The target is a DUF6314 domain-containing protein from Oceanospirillaceae.

Target sequence: MQQTPERIQHLWNRLATIGGFTYESRPGPRSLTGWQGEGRGQVQIDDSNADERHFIEQGEFQLQNGQIVEMHNRFIWRKTTSGIVLSHGRRGEPVFLFELIPTTDGLWKSAQDHVCINDLYSGELRESANGFELTWHITGPKKDEHLFYRYFPDNS

Starting nanobody, numbered sequentially: QVKLQESGGGLVQPGGSLRLSCASSVPPSVMEGAGWYRQAPGKQRELVAGISRNGAAKYADSVKGRFTISRDDAKNTVFLQMNSLTTEDTAVYYCNAEALKNFVVLVYWGQGTQVTVSS

Backbone model:
Amino acid sequence: MQQTPERIQHLWNRLATIGGFTYESRPGPRSLTGWQGEGRGQVQIDDSNADERHFIEQGEFQLQNGQIVEMHNRFIWRKTTSGIVLSHGRRGEPVFLFELIPTTDGLWKSAQDHVCINDLYSGELRESANGFELTWHITGPKKDEHLFYRYFPDNS
Amino acid sequence: QVKLQESGGGLVQPGGSLRLSCASSVPPSVMEGAGWYRQAPGKQRELVAGISRNGAAKYADSVKGRFTISRDDAKNTVFLQMNSLTTEDTAVYYCNAEALKNFVVLVYWGQGTQVTVSS
């Protein structure tokens, strides 16, 4: 069983190998405003800041009604002494989501639910052979959203 | 069904002005940004102007000082005021809008409106 610093470095290095993603959003029973659909695309990694890795995501999203639209995202990963922080990039300033802490082999969980206004954000990361899966759960008065990302190297 | 509809294009003489409108059905509550792009024959589509949720605007160097992007959230409409037009501004102009919800950014495009600057 690897120790925490080795787990963090291993995932950090794994992030640099990612070139593609799939995405799925499934509203839960309490969701009043959720989207349901599937996305897929490519990841370009911006390492120009030594302390951060930016996932620049571009792809397509298929809405439940069959409409296909462009899907763009920027996620910012930052290594810390206790884990790896994930933030969502916007046209303005980054938005903190949660810090992932290693637990059992290959598994990472958000250290503490992040409160944004009236919503709670939690996440789980599961390492796989070549990539990883990231699952988010957002709960709030009008939200019960389950978001599933699968990340993998190019040409997988 | 989300839809963007451009209007206001047409034929204008050099030195003239046009105002483009983009009526949007992207809800303002999820609108992260909007923009105008153009594509001349044989060229790639290029950004003309963009406007963020907080109202910050940016412009391509070729139109800075002549074009103004603005937004009316009550009408859910984005405008492009184009002044001092030249023949090099002839293109199909497209609006786009970015919708952000639950960390999914979706990008919608209109069908375009023709602007022709000619004597």

All structures and binding outcomes here are computed predictions, with no experiment behind them.

Step 1 changes the binder with S52T, N102G, F103L and V104A. On the target, Ser52 grazes Arg91, Asn102 rests on Ile138, Phe103 fills a pocket including Phe75, Tyr121 and Trp136, and Val104 meets Tyr23, Trp35 and Phe61. After these changes, the binder is predicted to bind more loosely. Leu103 stays in the pocket, but Gly102 makes little contact and Ala104 misses target Trp35 and Phe61. Shrinking neighbouring CDR3 side chains together probably leaves this greasy surface underfilled.

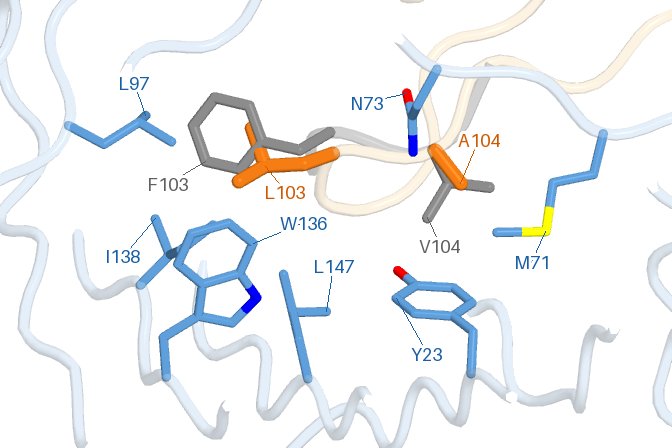
F103L and V104A near target Tyr23, Met71 and Trp136, with old side chains gray, new ones orange and target residues blue. Only one of the repeated predictions is pictured each time, with dashes for its possible hydrogen bonds; the text follows the consensus of the predictions, so the two can differ.

Step 2 tries G33A, K101V, N102P and V105T. Gly33 brushes target Arg91, Lys101 hydrogen-bonds to the backbone of target Thr33, Asn102 touches target Ile138, and Val105 pairs backbones with target His72. This variant is expected to be about as able to bind as the start, which remains the running best. Val101 loses the Thr33 bond, Pro102 lies on target Leu147, and Thr105 preserves the pairing. Either these positions are tolerant or the effects cancel.

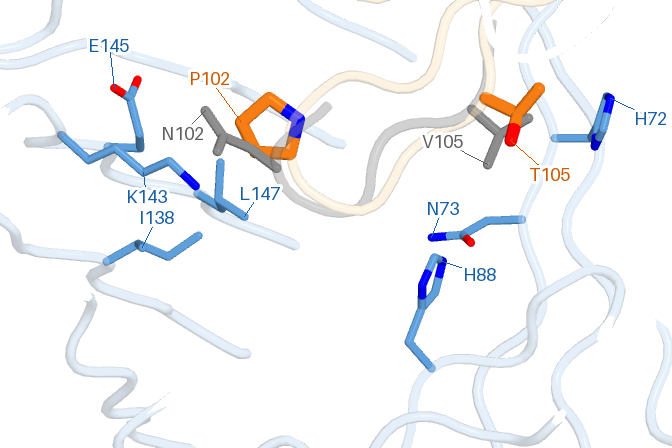
V105T and N102P beside target His72, Asn73 and Leu147.

Step 3 combines F103L and V104I, replacing the ring in the target's Trp136 pocket and the valine against its Tyr23, Trp35 and Phe61. The binder now engages the target more readily in the prediction, and becomes the running best. Leu103 adds target Leu147 and a backbone hydrogen bond to His88, while Ile104 spans target Tyr23, Phe61 and Met71. Binder Asn102 gains bonds to target Tyr23 and Ser25. Since F103L also appears in step 1, leucine's value may depend on well-fitting neighbours.

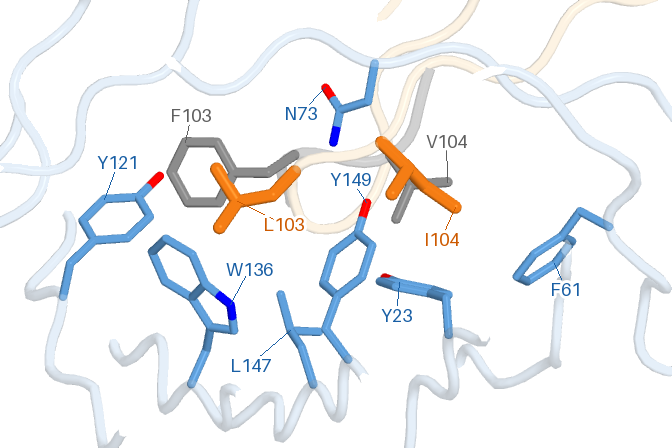
F103L and V104I among target Tyr23, Phe61, Trp136 and Leu147.

Step 4 introduces L100T, L103R and I104V. Leu100 skims target His88 and Arg90, Leu103 occupies the pocket, and Ile104 covers target Tyr23, Phe61 and Met71. With these in place, predicted binding falls. Thr100 only grazes target Trp35, Arg103 loses target Tyr121, Ile138 and Leu147, and Val104 keeps just Tyr23. A charge in a largely hydrophobic pocket, with less packing next door, is the likely cost.

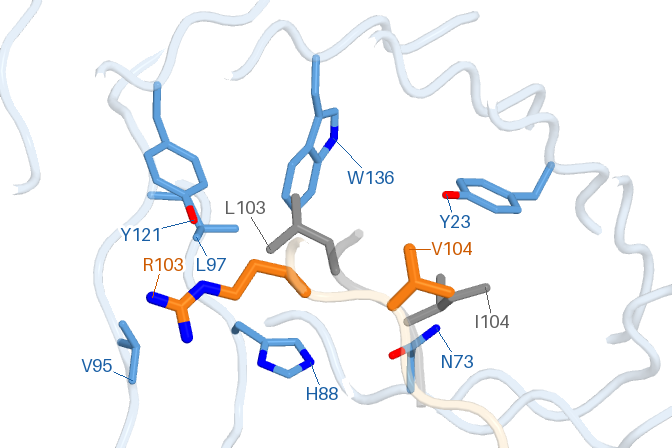
L103R and I104V near target Tyr23, His88 and Trp136.

Step 5 makes E32Q, R53Y, L103N and V105H. Glu32 forms a salt bridge with target Arg90, Arg53 has no lasting contact, Leu103 sits against target Trp136, and Val105 lies along target His72. The way I read the prediction, this is a loss for binding. Gln32 and Tyr53 reach target Arg91, His105 bonds to target Asn73, and Asn103 bonds to target Arg90 and Tyr121 but leaves Ile138 and Leu147. The new polar contacts apparently do not repay the lost packing and salt bridge.

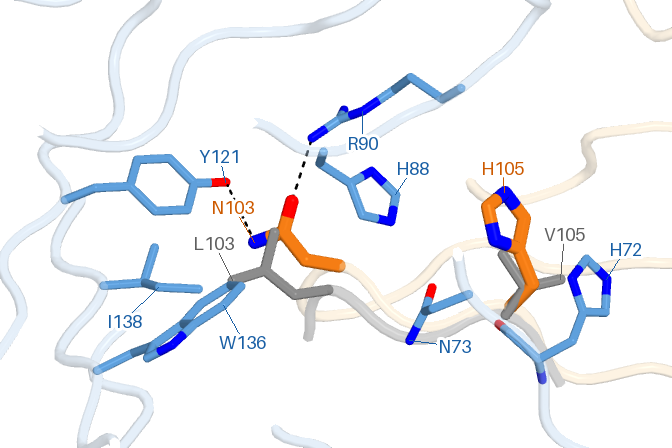
L103N and V105H with target His72, Asn73, Arg90 and Tyr121.

Step 6 pairs L103T with I104R, where the old side chains press on the target's Trp136 pocket and its Tyr23 and Phe61 patch. Honestly, the modelled mutant looks like a large step backward. Thr103 retains less of the pocket. Arg104 finds a salt bridge to target Glu57 and a hydrogen bond to Tyr149, but leaves Phe61. Taking a charged group out of water and wedging it among aromatic rings may cost more than those bonds return.

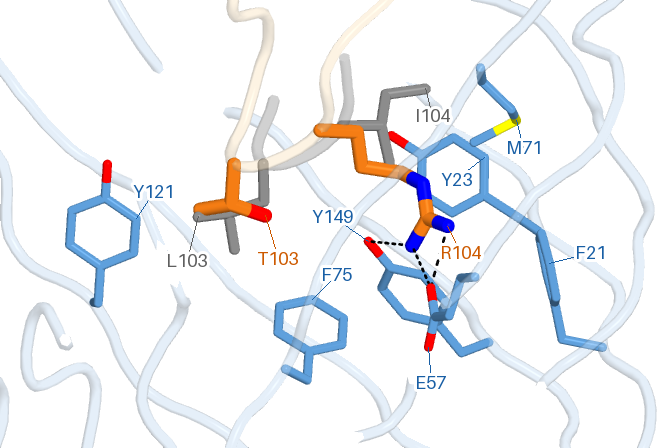
L103T and I104R among target Tyr23, Glu57, Tyr121 and Tyr149.

Step 7 applies V105R, L106I and Y108G. Val105 rests on target His72, Leu106 on target Phe61, Val69 and Met71, and Tyr108 on target Val69. After these changes, binding is expected to be looser. Arg105 keeps the backbone pairing but brings its positive charge close to target Arg90. Ile106 trades target Met71 for Trp35, and Gly108 has no stable contact. Repulsion and the missing ring are both plausible causes.

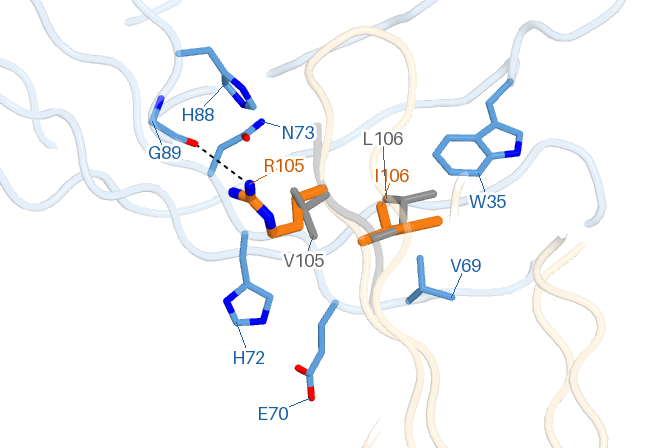
V105R and L106I near target Trp35, Val69, His72 and Gly89.

Step 8 tests N54G, N102P, L103I and I104V. Asn54 has no persistent contact, Asn102 bonds to target Tyr23 and Ser25, Leu103 fills the pocket, and Ile104 reaches target Phe61. The computed variant is less able to bind. Pro102 keeps its predecessor's contacts apart from Ser25. Ile103 shifts toward target Phe75 and Leu97, away from Ile138, and Val104 falls short of Phe61. Branching and length seem to matter even among similar hydrophobic residues.

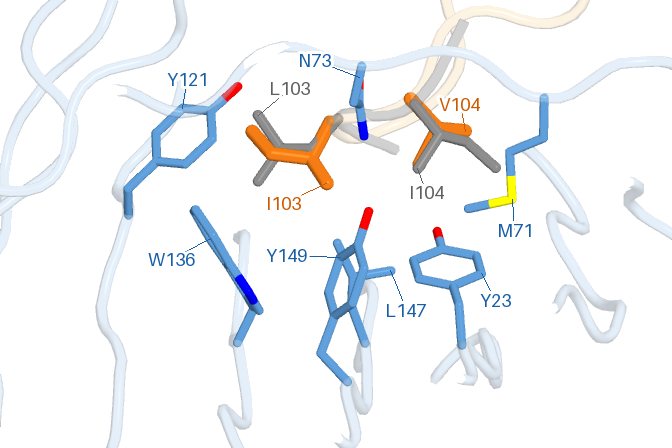
L103I and I104V beside target Tyr23, Met71, Trp136 and Leu147.

Step 9 brings L103F and L106W. Leu103 touches target Trp136, Ile138 and Leu147, and Leu106 touches target Phe61, Val69 and Met71. The binder is now predicted to bind much less readily. Trp106 extends to target Tyr23 and Trp35, but Phe103 loses Ile138 and Leu147, and binder Asn102 gives up its bonds to target Tyr23 and Ser25. The larger rings may push the loop out of its seat.

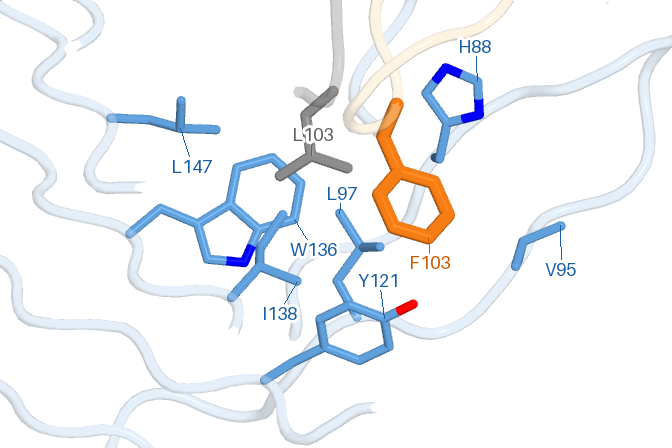
L103F near target His88, Leu97, Tyr121 and Trp136.

Step 10 makes L100I, I104L, V105A and L106F. On the target, Leu100 brushes His88 and Arg90, Ile104 and Leu106 share Phe61 and Met71, and Val105 leans on His72. With these changes, computed binding falls sharply. Ile100 loses touch, Leu104 swings toward target Asn73 and Phe75, and Ala105 pairs with His72 without packing on it. Phe106 keeps the old partners and adds target Trp35, so this may be another case of a ring crowding the loop.

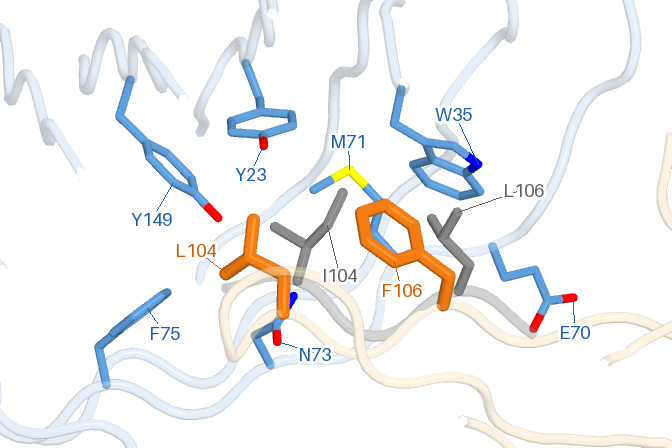
I104L and L106F among target Tyr23, Trp35, Met71 and Phe75.

Step 11 tries N102L, L103R and I104A. Asn102 bonds to target Tyr23 and Ser25, beside the hydrophobic anchors Leu103, on target Trp136, and Ile104, on target Phe61. I read this as a predicted loss for binding. Leu102 packs more widely but makes neither bond. Arg103 hydrogen-bonds to target His88 while approaching the like charge of Arg90, and Ala104 hardly reaches anything. Extra surface at 102 probably cannot make up for weakening both anchors.

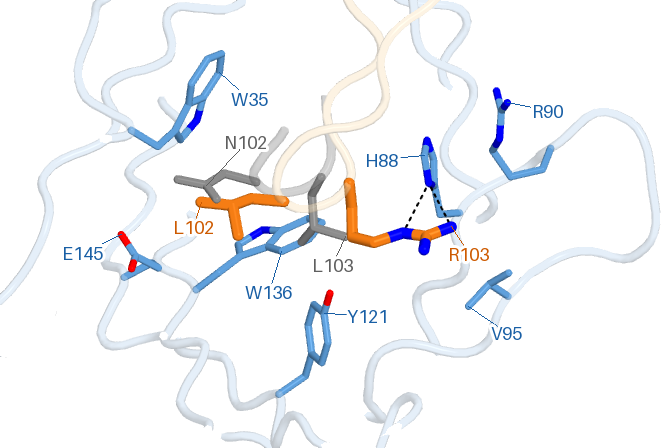
L103R and N102L near target Trp35, His88, Arg90 and Glu145.

Step 12 introduces L100M, N102D and I104W. On the target, Leu100 grazes His88 and Arg90, Asn102 lies against Trp35, Glu145 and Leu147, and Ile104 covers Tyr23, Phe61 and Met71. The modelled mutant looks like a major setback. Met100 packs more closely, but Asp102 keeps only Trp35, perhaps repelled by Glu145. Trp104 reaches target Leu147 and Tyr149, while binder Leu103 loses Leu147 and Leu106 loses Phe61, suggesting that the big ring displaces its neighbours.

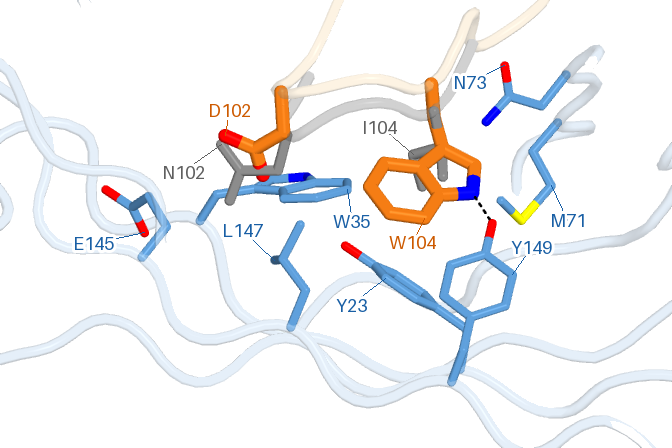
I104W and N102D among target Tyr23, Trp35, Glu145 and Tyr149.

Step 13 combines L103S, V105H and L106I. The old residues touch the target's Trp136 pocket, its His72, and its Phe61, Val69 and Met71, respectively. After these changes, the binder is expected to bind far more loosely. Ser103 bonds to target Arg90 and Tyr121 but abandons Ile138 and Leu147. His105 moves onto target His88, and Ile106 loses Met71. As in step 5, hydrogen bonds seem a poor substitute for filling the pocket.

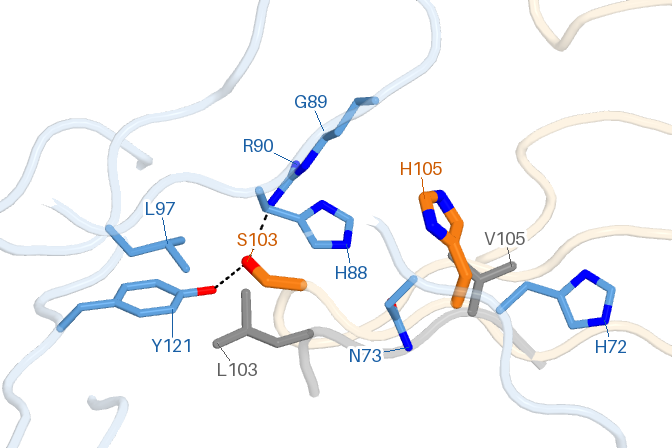
L103S and V105H near target His72, His88, Arg90 and Tyr121.

Step 14 pairs L103I with V105T. Leu103's partners include target His88 and Ile138, and Val105 rests on target His72. This variant is predicted to be less able to bind. Ile103 no longer packs on either partner, Thr105 keeps the backbone pairing without the packing, and binder Asn102 loses its bonds to target Tyr23 and Ser25. Because V105T is part of the neutral step 2, I suspect isoleucine's earlier branch point more.

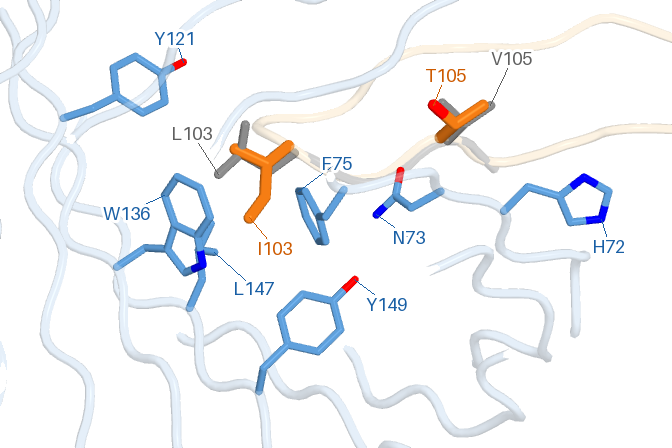
L103I and V105T beside target His72, Asn73, Trp136 and Leu147.

Step 15 applies L103F, V105I and L106I. Leu103 reaches target Leu147 and bonds through its backbone to target His88, Val105 lies on target His72, and Leu106 on target Phe61, Val69 and Met71. In the model, the binder now binds less readily. Both isoleucines keep the old contacts, whereas Phe103 gains target Leu97 but loses Leu147 and the His88 bond. That hints that leucine suits the pocket better.

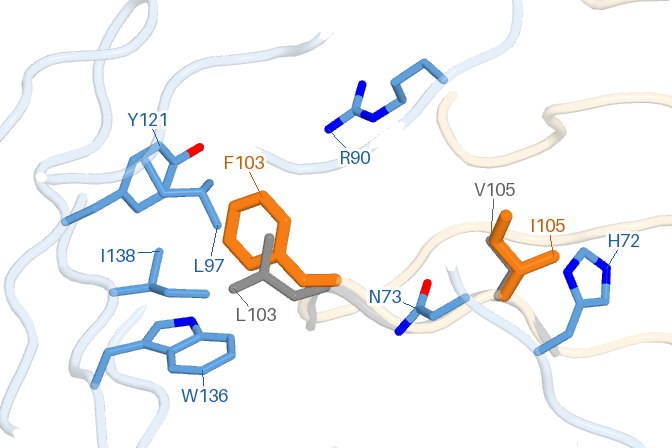
L103F and V105I near target His72, Leu97, Tyr121 and Trp136.

Step 16 makes E32D, L100E, V105T and V107S. Glu32 holds the salt bridge to target Arg90, which Leu100 only skims, while Val105 and Val107 pair backbones with target His72 and Glu70. With these in place, predicted binding rises, and this becomes the running best. Glu100 takes over the salt bridge as Asp32 lets go, and Thr105 and Ser107 preserve the pairing. An acid probably suits the arginine better than a loosely placed leucine does, though no change is isolated.

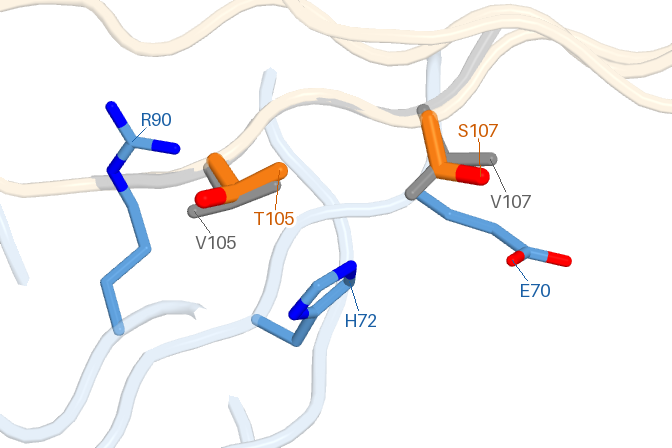
V105T and V107S with target Glu70, His72 and Arg90.

Step 17 tests L106M and Y108R. Leu106 covers target Phe61, Val69 and Met71, and Tyr108 also rests on Val69. As I see the prediction, this is a large loss for binding. Met106 picks up target Trp35 but leaves Phe61 and Met71, Arg108 only grazes Val69, and binder Trp109 loses its bond to target Glu70. Thinner hydrophobic cover likely loosens this end of the loop.

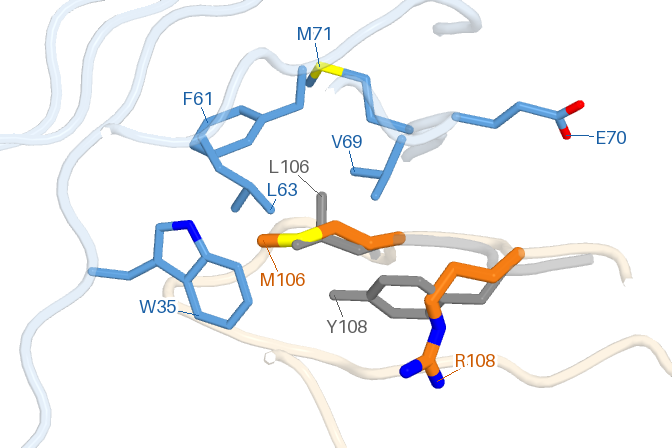
L106M and Y108R near target Trp35, Phe61, Val69 and Met71.

Step 18 introduces M31F, A34M and N102P. Met31 and Ala34 in CDR1 have no lasting target contact, while Asn102 bonds to target Tyr23 and Ser25 and lies on Trp35, Glu145 and Leu147. The modelled mutant looks like an improvement and becomes the running best. Pro102 keeps all but the Ser25 bond, binder Glu100 adds a salt bridge to target Arg91, and Lys101's backbone bonds to target Arg90. Proline may stiffen the loop, but it also appears in neutral and weaker variants. Phe31 and Met34 stay off the target, so contacts cannot explain any part they play.

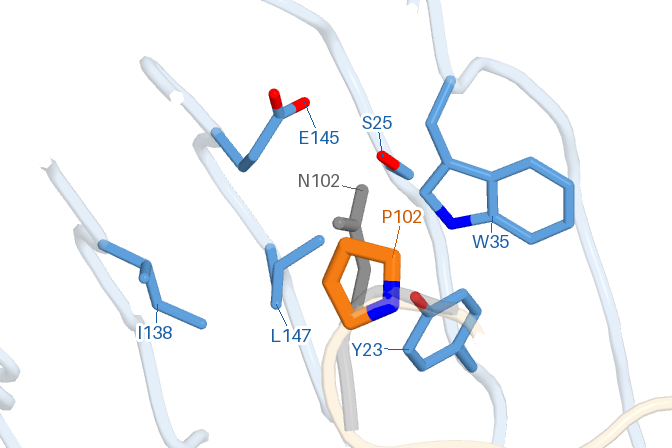
N102P beside target Tyr23, Ser25, Trp35 and Leu147.

The best design overall carries the changes from steps 3, 16 and 18. It has a confidently modelled interface and is predicted to bind far better than the start.

Final sequence: QVKLQESGGGLVQPGGSLRLSCASSVPPSVFDGMGWYRQAPGKQRELVAGISRNGAAKYADSVKGRFTISRDDAKNTVFLQMNSLTTEDTAVYYCNAEAEKPLITLSYWGQGTQVTVSS

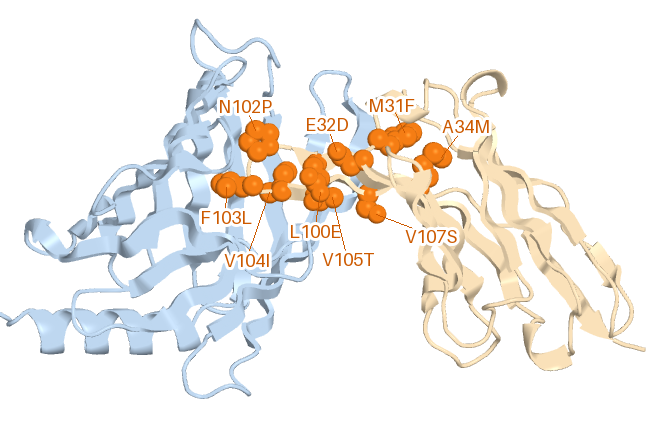
The whole final complex, with the target pale blue, the binder pale orange and side chains that differ from the start as orange spheres.

The predictions favor a CDR3 that lies along the target's Glu70 to His72 strand and anchors itself with medium-sized aliphatic side chains. They favor leucine at binder position 103, among target Phe75, Trp136, Ile138 and Leu147; isoleucine at 104, against target Tyr23, Phe61 and Met71; and leucine at 106, on target Phe61 and Val69, with Tyr108 alongside. Binder positions 105 and 107 work largely through their backbones and accept threonine and serine. Glutamate at 100 complements target Arg90 and Arg91, and asparagine or proline at 102 can hold the backbone bond to target Tyr23.

The predictions disfavor polar or charged residues at binder position 103, shorter or charged ones at 104, large rings at 104 or 106, and positive charge near target Arg90. Because the changes come in groups, these preferences are inferences, but they suggest that the fit of the anchors matters more than additional contacts.